Tuning a nanobody against molybdenum cofactor biosynthesis protein B

The starting design is a nanobody that sits against a helix of its target, molybdenum cofactor biosynthesis protein B. Its CDR2 loop supplies much of the contact, while CDR3 reaches toward the end of the helix and the loop beyond. All structures here are computed, and every verdict on binding comes from assessing those models rather than from measurement.

Target sequence: MTQHFPSSTTESPSEQHREESPDSVPVAVLTLSDTRGPDDDRSGAMIREFLTWRGHSVVAYEILPDDPDTMRDLLTRWIANPAISAIITNGGTGISSRDSTHDVVAGLLDKTLDGFGELFRMISWQEIGAAAMLSRAIAGSVGATAIFALPGSSNAVRLAMEKLIGPELSHVVYELKKHRSYTHTD

Starting nanobody: EVQLVESGGGLVQPGGSLRLSCAASGFTFSSYAMYWVRQAPGKGLEWVATIFAYLDITYYVDSVKGRFTISRDNAKKSLYLQMNSLRAEDTAVYYCARVDEEKVRAGLGLLDRLYRGQGTLVTVSS

Structure prediction before any mutation:
Amino acid sequence: MTQHFPSSTTESPSEQHREESPDSVPVAVLTLSDTRGPDDDRSGAMIREFLTWRGHSVVAYEILPDDPDTMRDLLTRWIANPAISAIITNGGTGISSRDSTHDVVAGLLDKTLDGFGELFRMISWQEIGAAAMLSRAIAGSVGATAIFALPGSSNAVRLAMEKLIGPELSHVVYELKKHRSYTHTD
Amino acid sequence: EVQLVESGGGLVQPGGSLRLSCAASGFTFSSYAMYWVRQAPGKGLEWVATIFAYLDITYYVDSVKGRFTISRDNAKKSLYLQMNSLRAEDTAVYYCARVDEEKVRAGLGLLDRLYRGQGTLVTVSS
């Protein structure tokens, strides 16, 4: 995607702002890993780099072990927080008995964006072929909060952020919010 | 403390080339995406190019694609912008920049959340 966010196609404040300022989405980022900390969480860093480059805010960032109860507790608190409009997780998405992110997220979602997982595996196929079957990326919404759960590899993060989440995040969040009242209690 | 020092600007004729450099200190350079932004006379800041910390990911504003190349040398803690086929509209003060993580939560205006150096002037004039 050759997105240019200080688009001068619209207009022209002395500061190179986009047409109608692309919505700055406040995002929380969660890395699931038993071994990584902030200094070596390359995938989490890349997610934050993509968000920042597109003009979004990273309002929370946490690293948790692959523990479903701890993960569910944090995600539930973030979903209830009106200052957070989207959540992006990475890691914990394999098919082994310890990979709980997909199951936790699927259990929380009101609605699944089935197309996200389908498109993610399609673009992954072009790079890694049949190994894409092991990628369990999922996205959806809980109330007005969007959630995207990604595999933990840097390349999977790059593909998802560059091709799917980056281009569509503002639109997804806008659609979720335009159908809600001024107060969000869900 | 974060410090970013740009150099390499100057006067050049249209069609010419310049290479800008930025020396970084006070942070773990290899862990951060780095930016070039510019400010033409009487105008606001414009994002020019970005290079991510990992996987050689680069992006450019449309007006410079194919002419400018951003690169980095993590061992030297240095960021570069090779500018070829320069045009009069490239005249600007060019700034090396990095995200100020404490300002990321502001929500608006990516350009307002950057640490920038003092800049280096590029003038393209015949």
């Amino acid at each position: 995607m050759t997105q240019h966010f200080p688009s001068s196609t619209t207009e022209s404040p002395s500061e190179q702002h986009r047409e109608e300022s692309p919505d700055s989405v406040p995002v929380a980022v969660l890395t699931l890993s038993d071994t990584r900390g902030p200094d070596d969480d390359r995938s989490g860093a890349m997610i934050r780099e993509f968000l920042t480059w597109r003009g979004h805010s990273v309002v929370a960032y946490e690293i948790l072990p692959d523990d479903p109860d701890t993960m569910r507790d944090l995600l539930t608190r973030w979903i209830a927080n009106p200052a957070i409009s989207a959540i992006i997780t990475n890691g914990g998405t394999g098919i082994s008995s310890r990979d709980s992110t997909h199951d936790v997220v699927a259990g929380l979602l009101d609605k699944t964006l089935d197309g996200f997982g389908e498109l993610f595996r399609m673009i992954s196929w072009q790079e890694i072929g049949a190994a894409a079957m092991l990628s369990r990326a999922i996205a959806g919404s809980v109330g007005a909060t969007a959630i995207f759960a990604l595999p933990g590899s840097s390349n999977a993060v790059r593909l998802a952020m560059e091709k799917l989440i980056g281009p569509e995040l503002s639109h997804v969040v806008y659609e979720l919010k335009k159908h809600r009242s001024y107060t969000h209690t869900d | 403390e974060v410090q970013l020092v740009e150099s390499g600007g100057g006067l050049v004729q249209p069609g010419g080339s310049l290479r800008l450099s930025c020396a970084a200190s006070g942070f773990t350079f290899s862990s951060y995406a780095m930016y070039w932004v510019r400010q033409a006379p009487g105008k606001g800041l414009e994002w020019v190019a970005t290079i991510f910390a990992y996987l050689d990911i680069t992006y450019y504003v449309d007006s410079v694609k194919g002419r400018f190349t951003i690169s980095r040398d993590n061992a030297k803690k240095s960021l570069y912008l090779q500018m070829n086929s320069l045009r009069a509209e490239d005249t600007a003060v060019y700034y090396c920049a990095r995200v100020d993580e404490e300002k990321v939560r502001a929500g608006l205006g990516l350009l307002d959340r950057l640490y920038r150096g003092q800049g280096t002037l590029v003038t393209v004039s015949s």

The binder's Trp47, Thr50, Phe52, Ile57 and Tyr59 gather around an aromatic patch, the target's Phe50 and Trp53. The backbones of binder Ala33 and Ala53 hydrogen-bond to target Glu49, and binder Arg113 bonds to the backbone of target Gly55 and His56. Each trial makes one or more swaps in the running best, beginning with this design.

Trial 1 pairs V99L with G107Q. Binder Val99 rests on target Thr52, and Gly107 grazes target Ser24 and Ser57. Might this variant be expected to bind more poorly?

Prediction: Yes, much poorer binding is expected. Leu99 still meets target Thr52 and Gln107 gains a hydrogen bond to target Ser57, but the nanobody shifts. Added bulk at either position may disturb the fit.

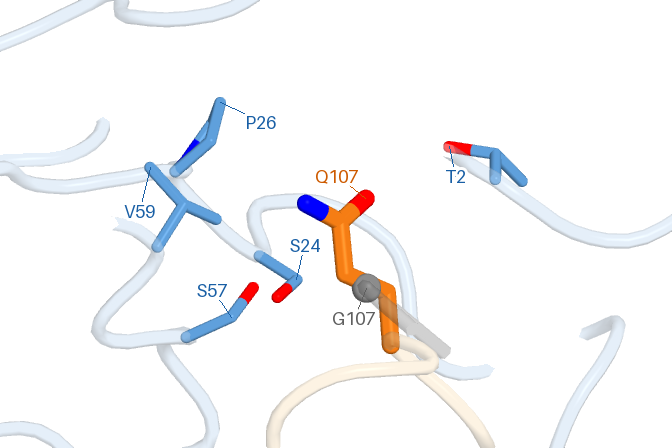
G107Q near target Ser24 and Ser57, with the old side chain in gray, the new one in orange and target residues in blue. These views use one predicted model apiece and draw its polar contacts as dashes; the text goes by what most predictions agree on, which may be fewer bonds.

Trial 2 combines A53N, Y54W and D112K. Binder Ala53 has its backbone bond to target Glu49, Tyr54 lies against target Arg42, Ala45 and Met46, and Asp112 has no lasting contact. Good or bad for binding?

Prediction: Very bad. The model cannot place this nanobody reliably. Enlarging neighboring CDR2 residues could crowd the helix, though no single swap can be blamed.

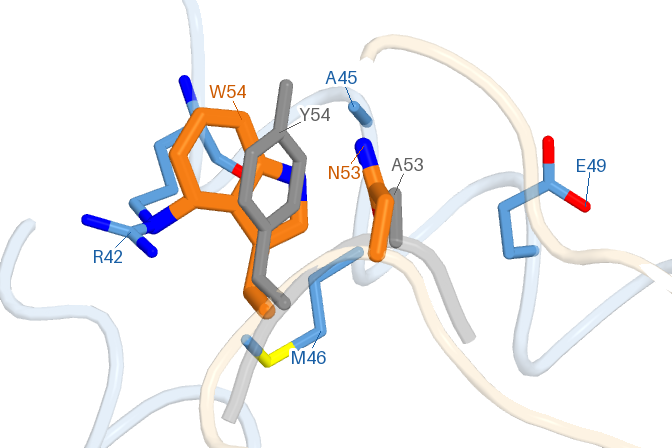
Y54W and A53N with target Arg42, Ala45, Met46 and Glu49.

Trial 3 makes Y35I, Y59R and A106G. Binder Tyr35 brushes target Thr52 and Trp53, while Ala106 makes no regular contact. Tyr59 leans on target Phe50, Trp53 and Glu162, hydrogen-bonding to the glutamate. Do these swaps strengthen or weaken the complex?

Prediction: They weaken it greatly, leaving no trustworthy binding arrangement. Losing the ring of Tyr59 from the aromatic patch is a plausible cause, but the other swaps may contribute.

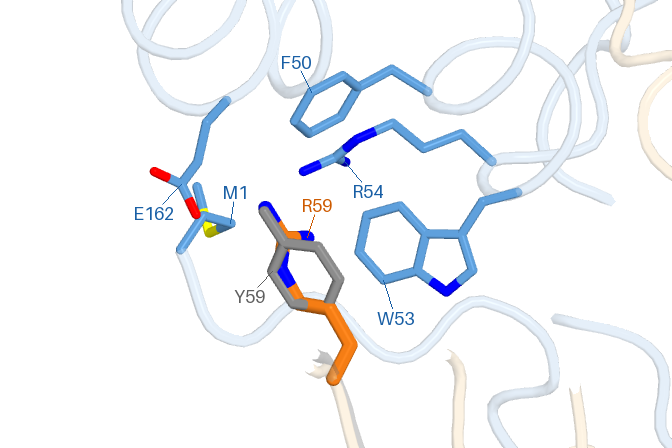
Y59R, laid onto the earlier design's pose, with target Phe50, Trp53 and Glu162.

Trial 4 is R105L. Binder Arg105 skims the target loop at Ser57, Val58 and Val59. Should we expect poorer binding?

Prediction: Yes, binding should be poorer. Leu105 settles against target Val59, while binder Leu55 loses touch with target Ser154. Perhaps this peripheral spot suits a water-loving side chain better than a greasy one.

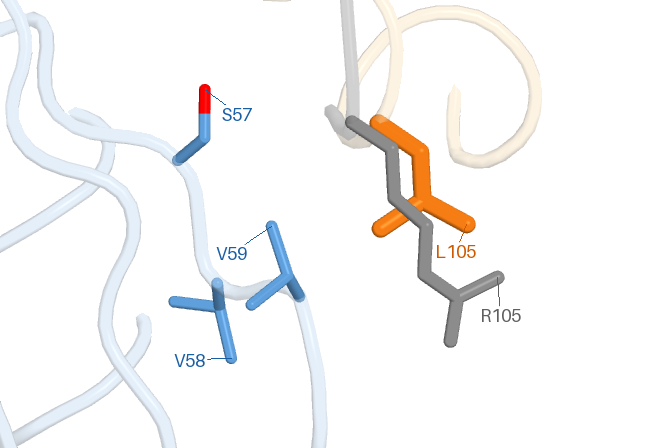
R105L beside target Ser57, Val58 and Val59.

Trial 5 is V104Y. Binder Val104 lightly touches target Ser57 and Val58. Is a tyrosine here good or bad for binding?

Prediction: Neither good nor bad. Tyr104 only grazes target Thr52, Ser57 and Val58, so the ring apparently finds little to grip. The starting design remains the running best.

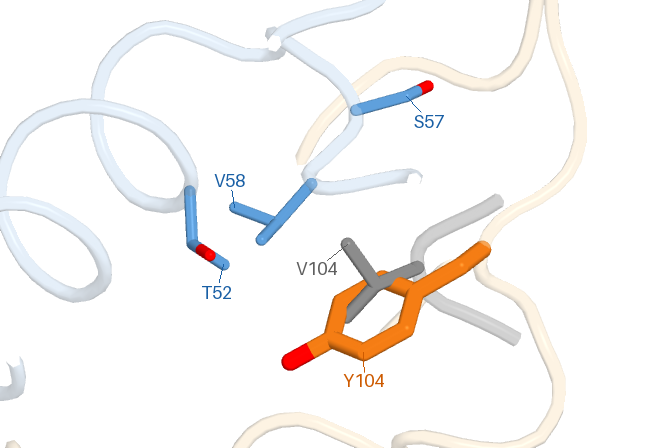
V104Y with target Thr52, Ser57 and Val58.

Trial 6 joins I57L and L108Y. Binder Ile57 sits against target Phe50 and Arg158, and Leu108 has no stable partner on the target. Does the pair strengthen or weaken the complex?

Prediction: It strengthens it, and both swaps enter the running best. The nanobody shifts, yet Leu57 keeps the same partners and Tyr108 finds none. Leucine's different branching may fit better, but the contacts do not explain the gain.

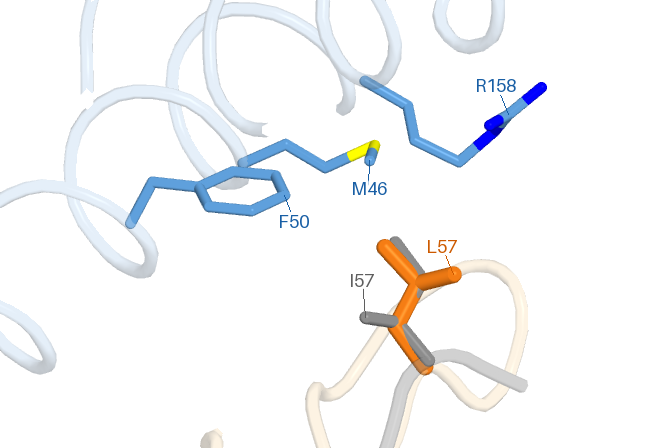
I57L among target Met46, Phe50 and Arg158.

Trial 7 is A33R. In the running best, binder Ala33 nestles against target Glu49. Might the arginine variant bind more poorly?

Prediction: Yes, far more poorly, and no dependable placement emerges. Arginine beside glutamate suggests a salt bridge, but there may be no way to fit its long, charged side chain into this close contact.

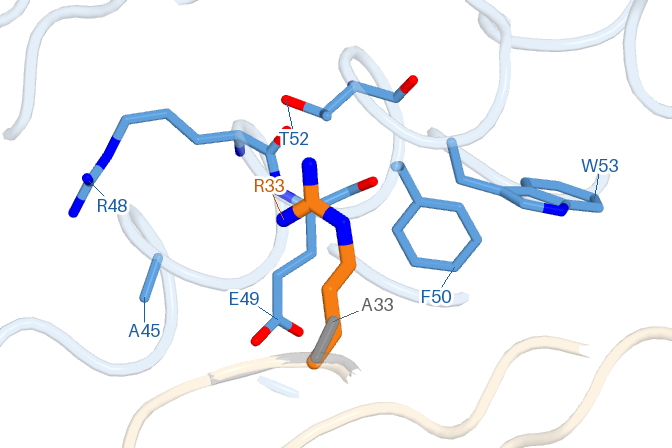
A33R, superimposed on the earlier design's pose, with target Arg48, Glu49, Thr52 and Trp53.

Trial 8 is Y54N. Binder Tyr54 covers target Arg42, Ala45 and Met46. Good or bad for binding?

Prediction: Bad. Asn54 touches target Met46 and hydrogen-bonds to target Glu49, but the nanobody moves, and its Leu55 leaves target Ser154 and Arg158. The new bond probably cannot replace the ring's broad surface.

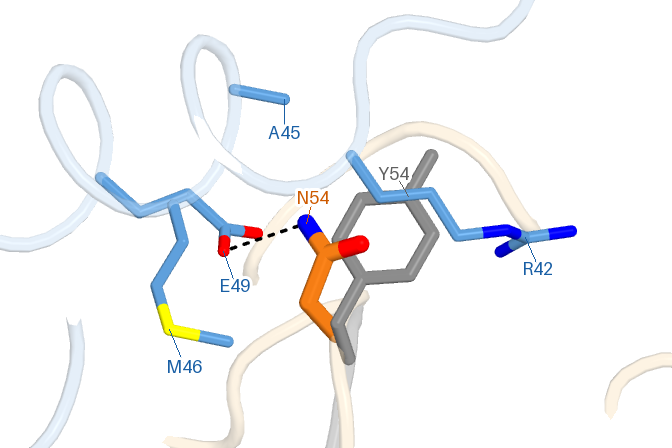
Y54N with target Arg42, Ala45, Met46 and Glu49.

Trial 9 combines A33Y, Y35N and L57D. Binder Ala33 meets target Glu49, Tyr35 skims target Thr52 and Trp53, and Leu57 rests on target Phe50 and Arg158. Does this set strengthen or weaken the complex?

Prediction: It does neither, so it is not kept. Tyr33 spreads over target Glu49, Thr52 and Trp53, while Asp57 lands near the like charge of target Glu162. A gain and a loss may be cancelling. That tyrosine fits here also suggests size alone was not the trouble with Arg33.

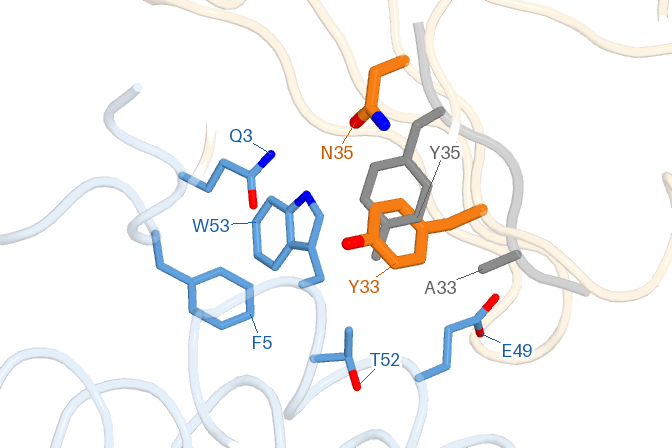
A33Y and Y35N with target Glu49, Thr52 and Trp53.

Trial 10 is A53S. Binder Ala53 holds target Glu49 through its backbone. Might serine be expected to make binding poorer?

Prediction: No, it should bind better, and A53S joins the running best. Ser53 keeps the backbone bond and adds a side-chain hydrogen bond to the same glutamate, probably helping because the hydroxyl needs so little room. As the nanobody resettles, its Tyr54 reaches target Ser154 and its Leu57 reaches target Met46.

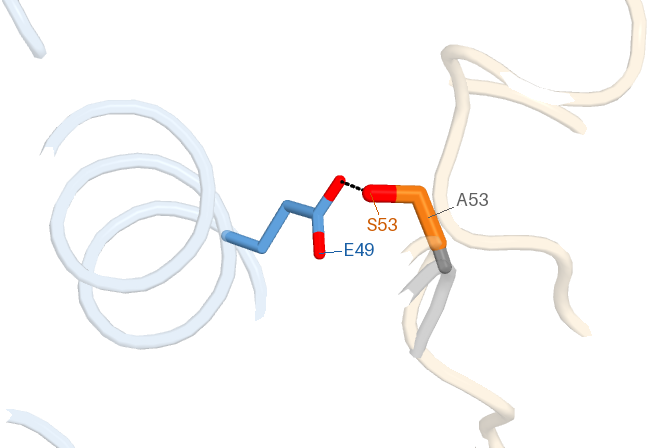
A53S beside target Glu49.

Trial 11 makes S53A, Y54I and R113A. Binder Ser53 bonds to target Glu49, and Tyr54 lies on target Arg42 and Ser154. Arg113 touches target Gly55 and bonds to the backbone of target Thr52 and His56. Good or bad for binding?

Prediction: Bad. Ile54 fits along target Arg42, Ala45, Met46 and Glu49, but the serine's side-chain bond is gone and Ala113 holds nothing. The lost polar contacts may outweigh the new packing, which would agree with trial 10.

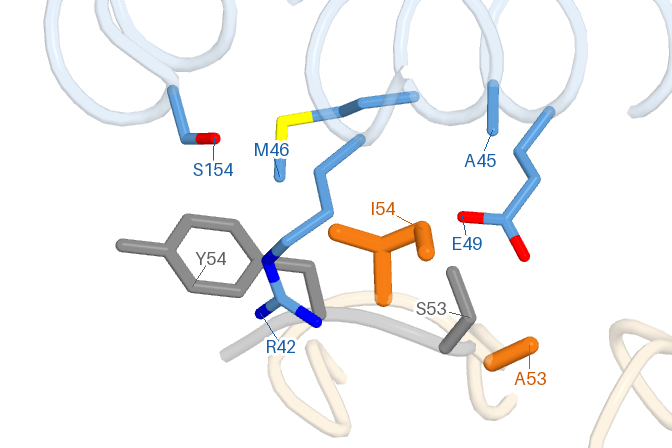
Y54I and S53A with target Arg42, Ala45, Met46 and Glu49.

Trial 12 pairs Y54D with V99L. Binder Tyr54 contacts target Arg42 and Ser154, and Val99 contacts target Thr52. Is the complex strengthened or weakened?

Prediction: Sharply weakened, even though Asp54 forms a salt bridge with target Arg42. Leu99 stays on target Thr52, but binder Arg113 loses its bond there. Both swaps are suspects, since removing the ring hurt in trial 8 and V99L was part of trial 1.

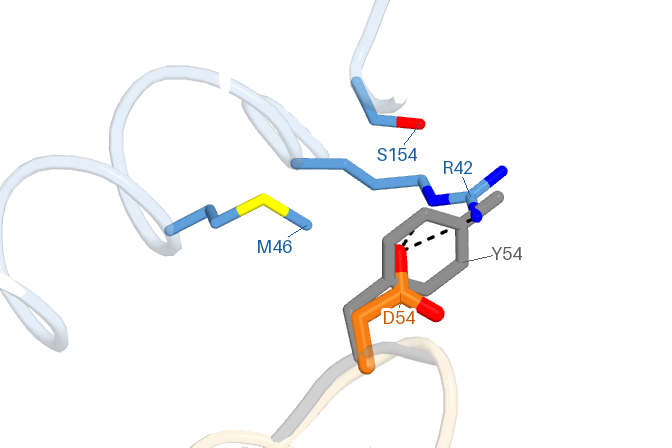
Y54D with target Arg42, Met46 and Ser154.

Trial 13 joins V104N and A106R. Binder Val104 now presses on target Thr52 and Val58, while Ala106 lacks a consistent contact. Might this variant bind more poorly?

Prediction: No, binding should be similar, and the running best stands. Asn104 hydrogen-bonds to target Thr52, and Arg106 just reaches target Glu20. Binder Val99 and Arg113 lose their hold on that threonine, so contacts seem merely to be traded.

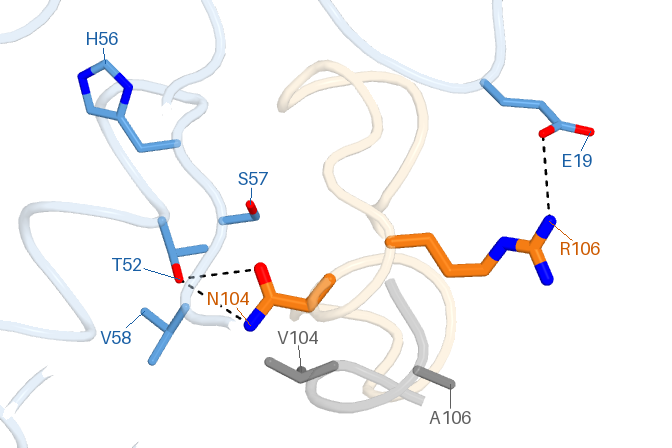
V104N and A106R with target Glu19, Thr52 and Val58.

Trial 14 is V104N alone, replacing the binder valine that rests on target Thr52 and Val58. Good or bad for binding?

Prediction: Neither, and the swap is set aside. Asn104 only brushes target Thr52, His56 and Ser57. In this orientation its amide seems poorly placed for hydrogen bonding.

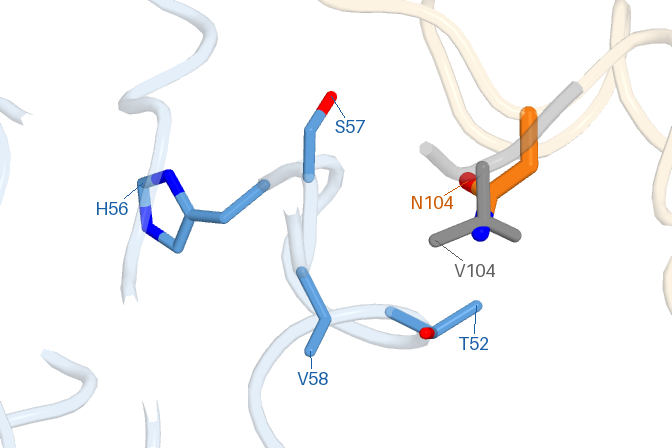
V104N with target Thr52, His56, Ser57 and Val58.

Trial 15 combines L55G, V104N and R113S. Binder Leu55 touches target Met46, Val104 sits on target Thr52 and Val58, and Arg113 bonds to the backbone of target Thr52 and His56. Do these swaps strengthen or weaken the complex?

Prediction: They strengthen it, and all three are kept. Gly55 and Ser113 make no lasting contact, but the nanobody shifts, and Asn104 hydrogen-bonds to the backbone of target His56 and Val58, with a further bond from its own backbone to target Ser57. Binder Asp56 gains a salt bridge with target Arg42, and binder Thr50 and Leu110 make new contacts with target Trp53. Since V104N alone was neutral, the smaller side chains may permit this new seating, though their roles cannot be separated.

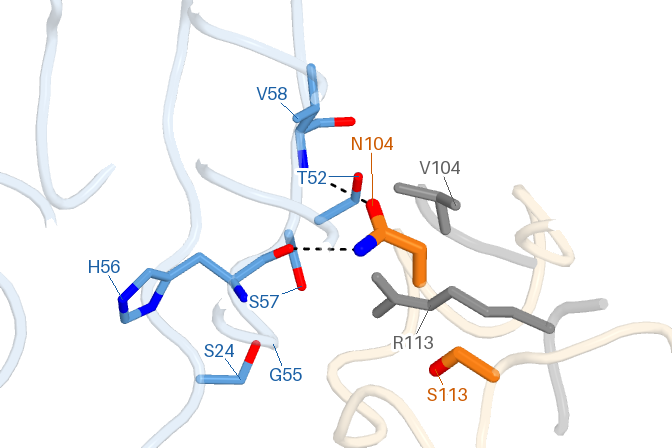
V104N and R113S with target Gly55, His56, Ser57 and Val58.

The overall best is the design from trial 15, carrying A53S, L55G, I57L, V104N, L108Y and R113S. Its interface is modelled with confidence, and it is predicted to bind far better than the start.

Final nanobody: EVQLVESGGGLVQPGGSLRLSCAASGFTFSSYAMYWVRQAPGKGLEWVATIFSYGDLTYYVDSVKGRFTISRDNAKKSLYLQMNSLRAEDTAVYYCARVDEEKNRAGYGLLDSLYRGQGTLVTVSS

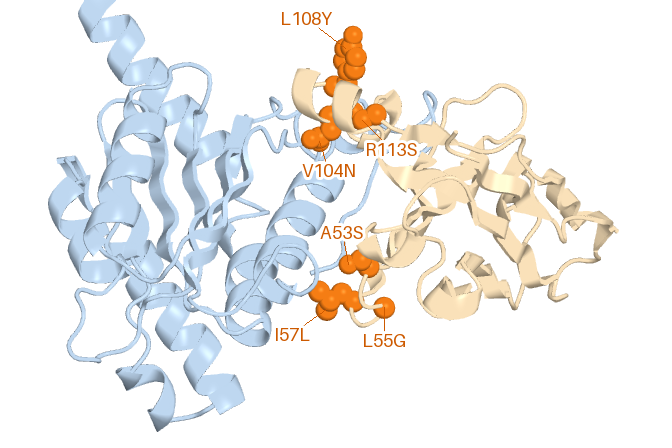
The whole final complex, with the target in pale blue, the binder in pale orange and side chains that differ from the start as orange spheres.

The predictions favor a binder that covers the target's Met46, Phe50 and Trp53 with aromatic and hydrophobic side chains, here Tyr35, Trp47, Phe52, Leu57 and Tyr59, supported by a hydrogen bond from Thr50. Around that core, they favor a small hydroxyl at binder position 53 for target Glu49, and a tyrosine at 54 and an acid at 56 for target Arg42. An amide at binder position 104 can bond along the target loop, although it accompanies a gain only when positions 55 and 113 are small.

They argue against arginine at binder position 33, a short polar residue at 54 and leucine at 105. Less certainly, because these swaps never came alone, they also disfavor leucine at 99, arginine at 59 and enlarging 53 and 54 together. A new hydrogen bond or salt bridge is no guarantee of better predicted binding, so judge each by what happens to the rest of the interface.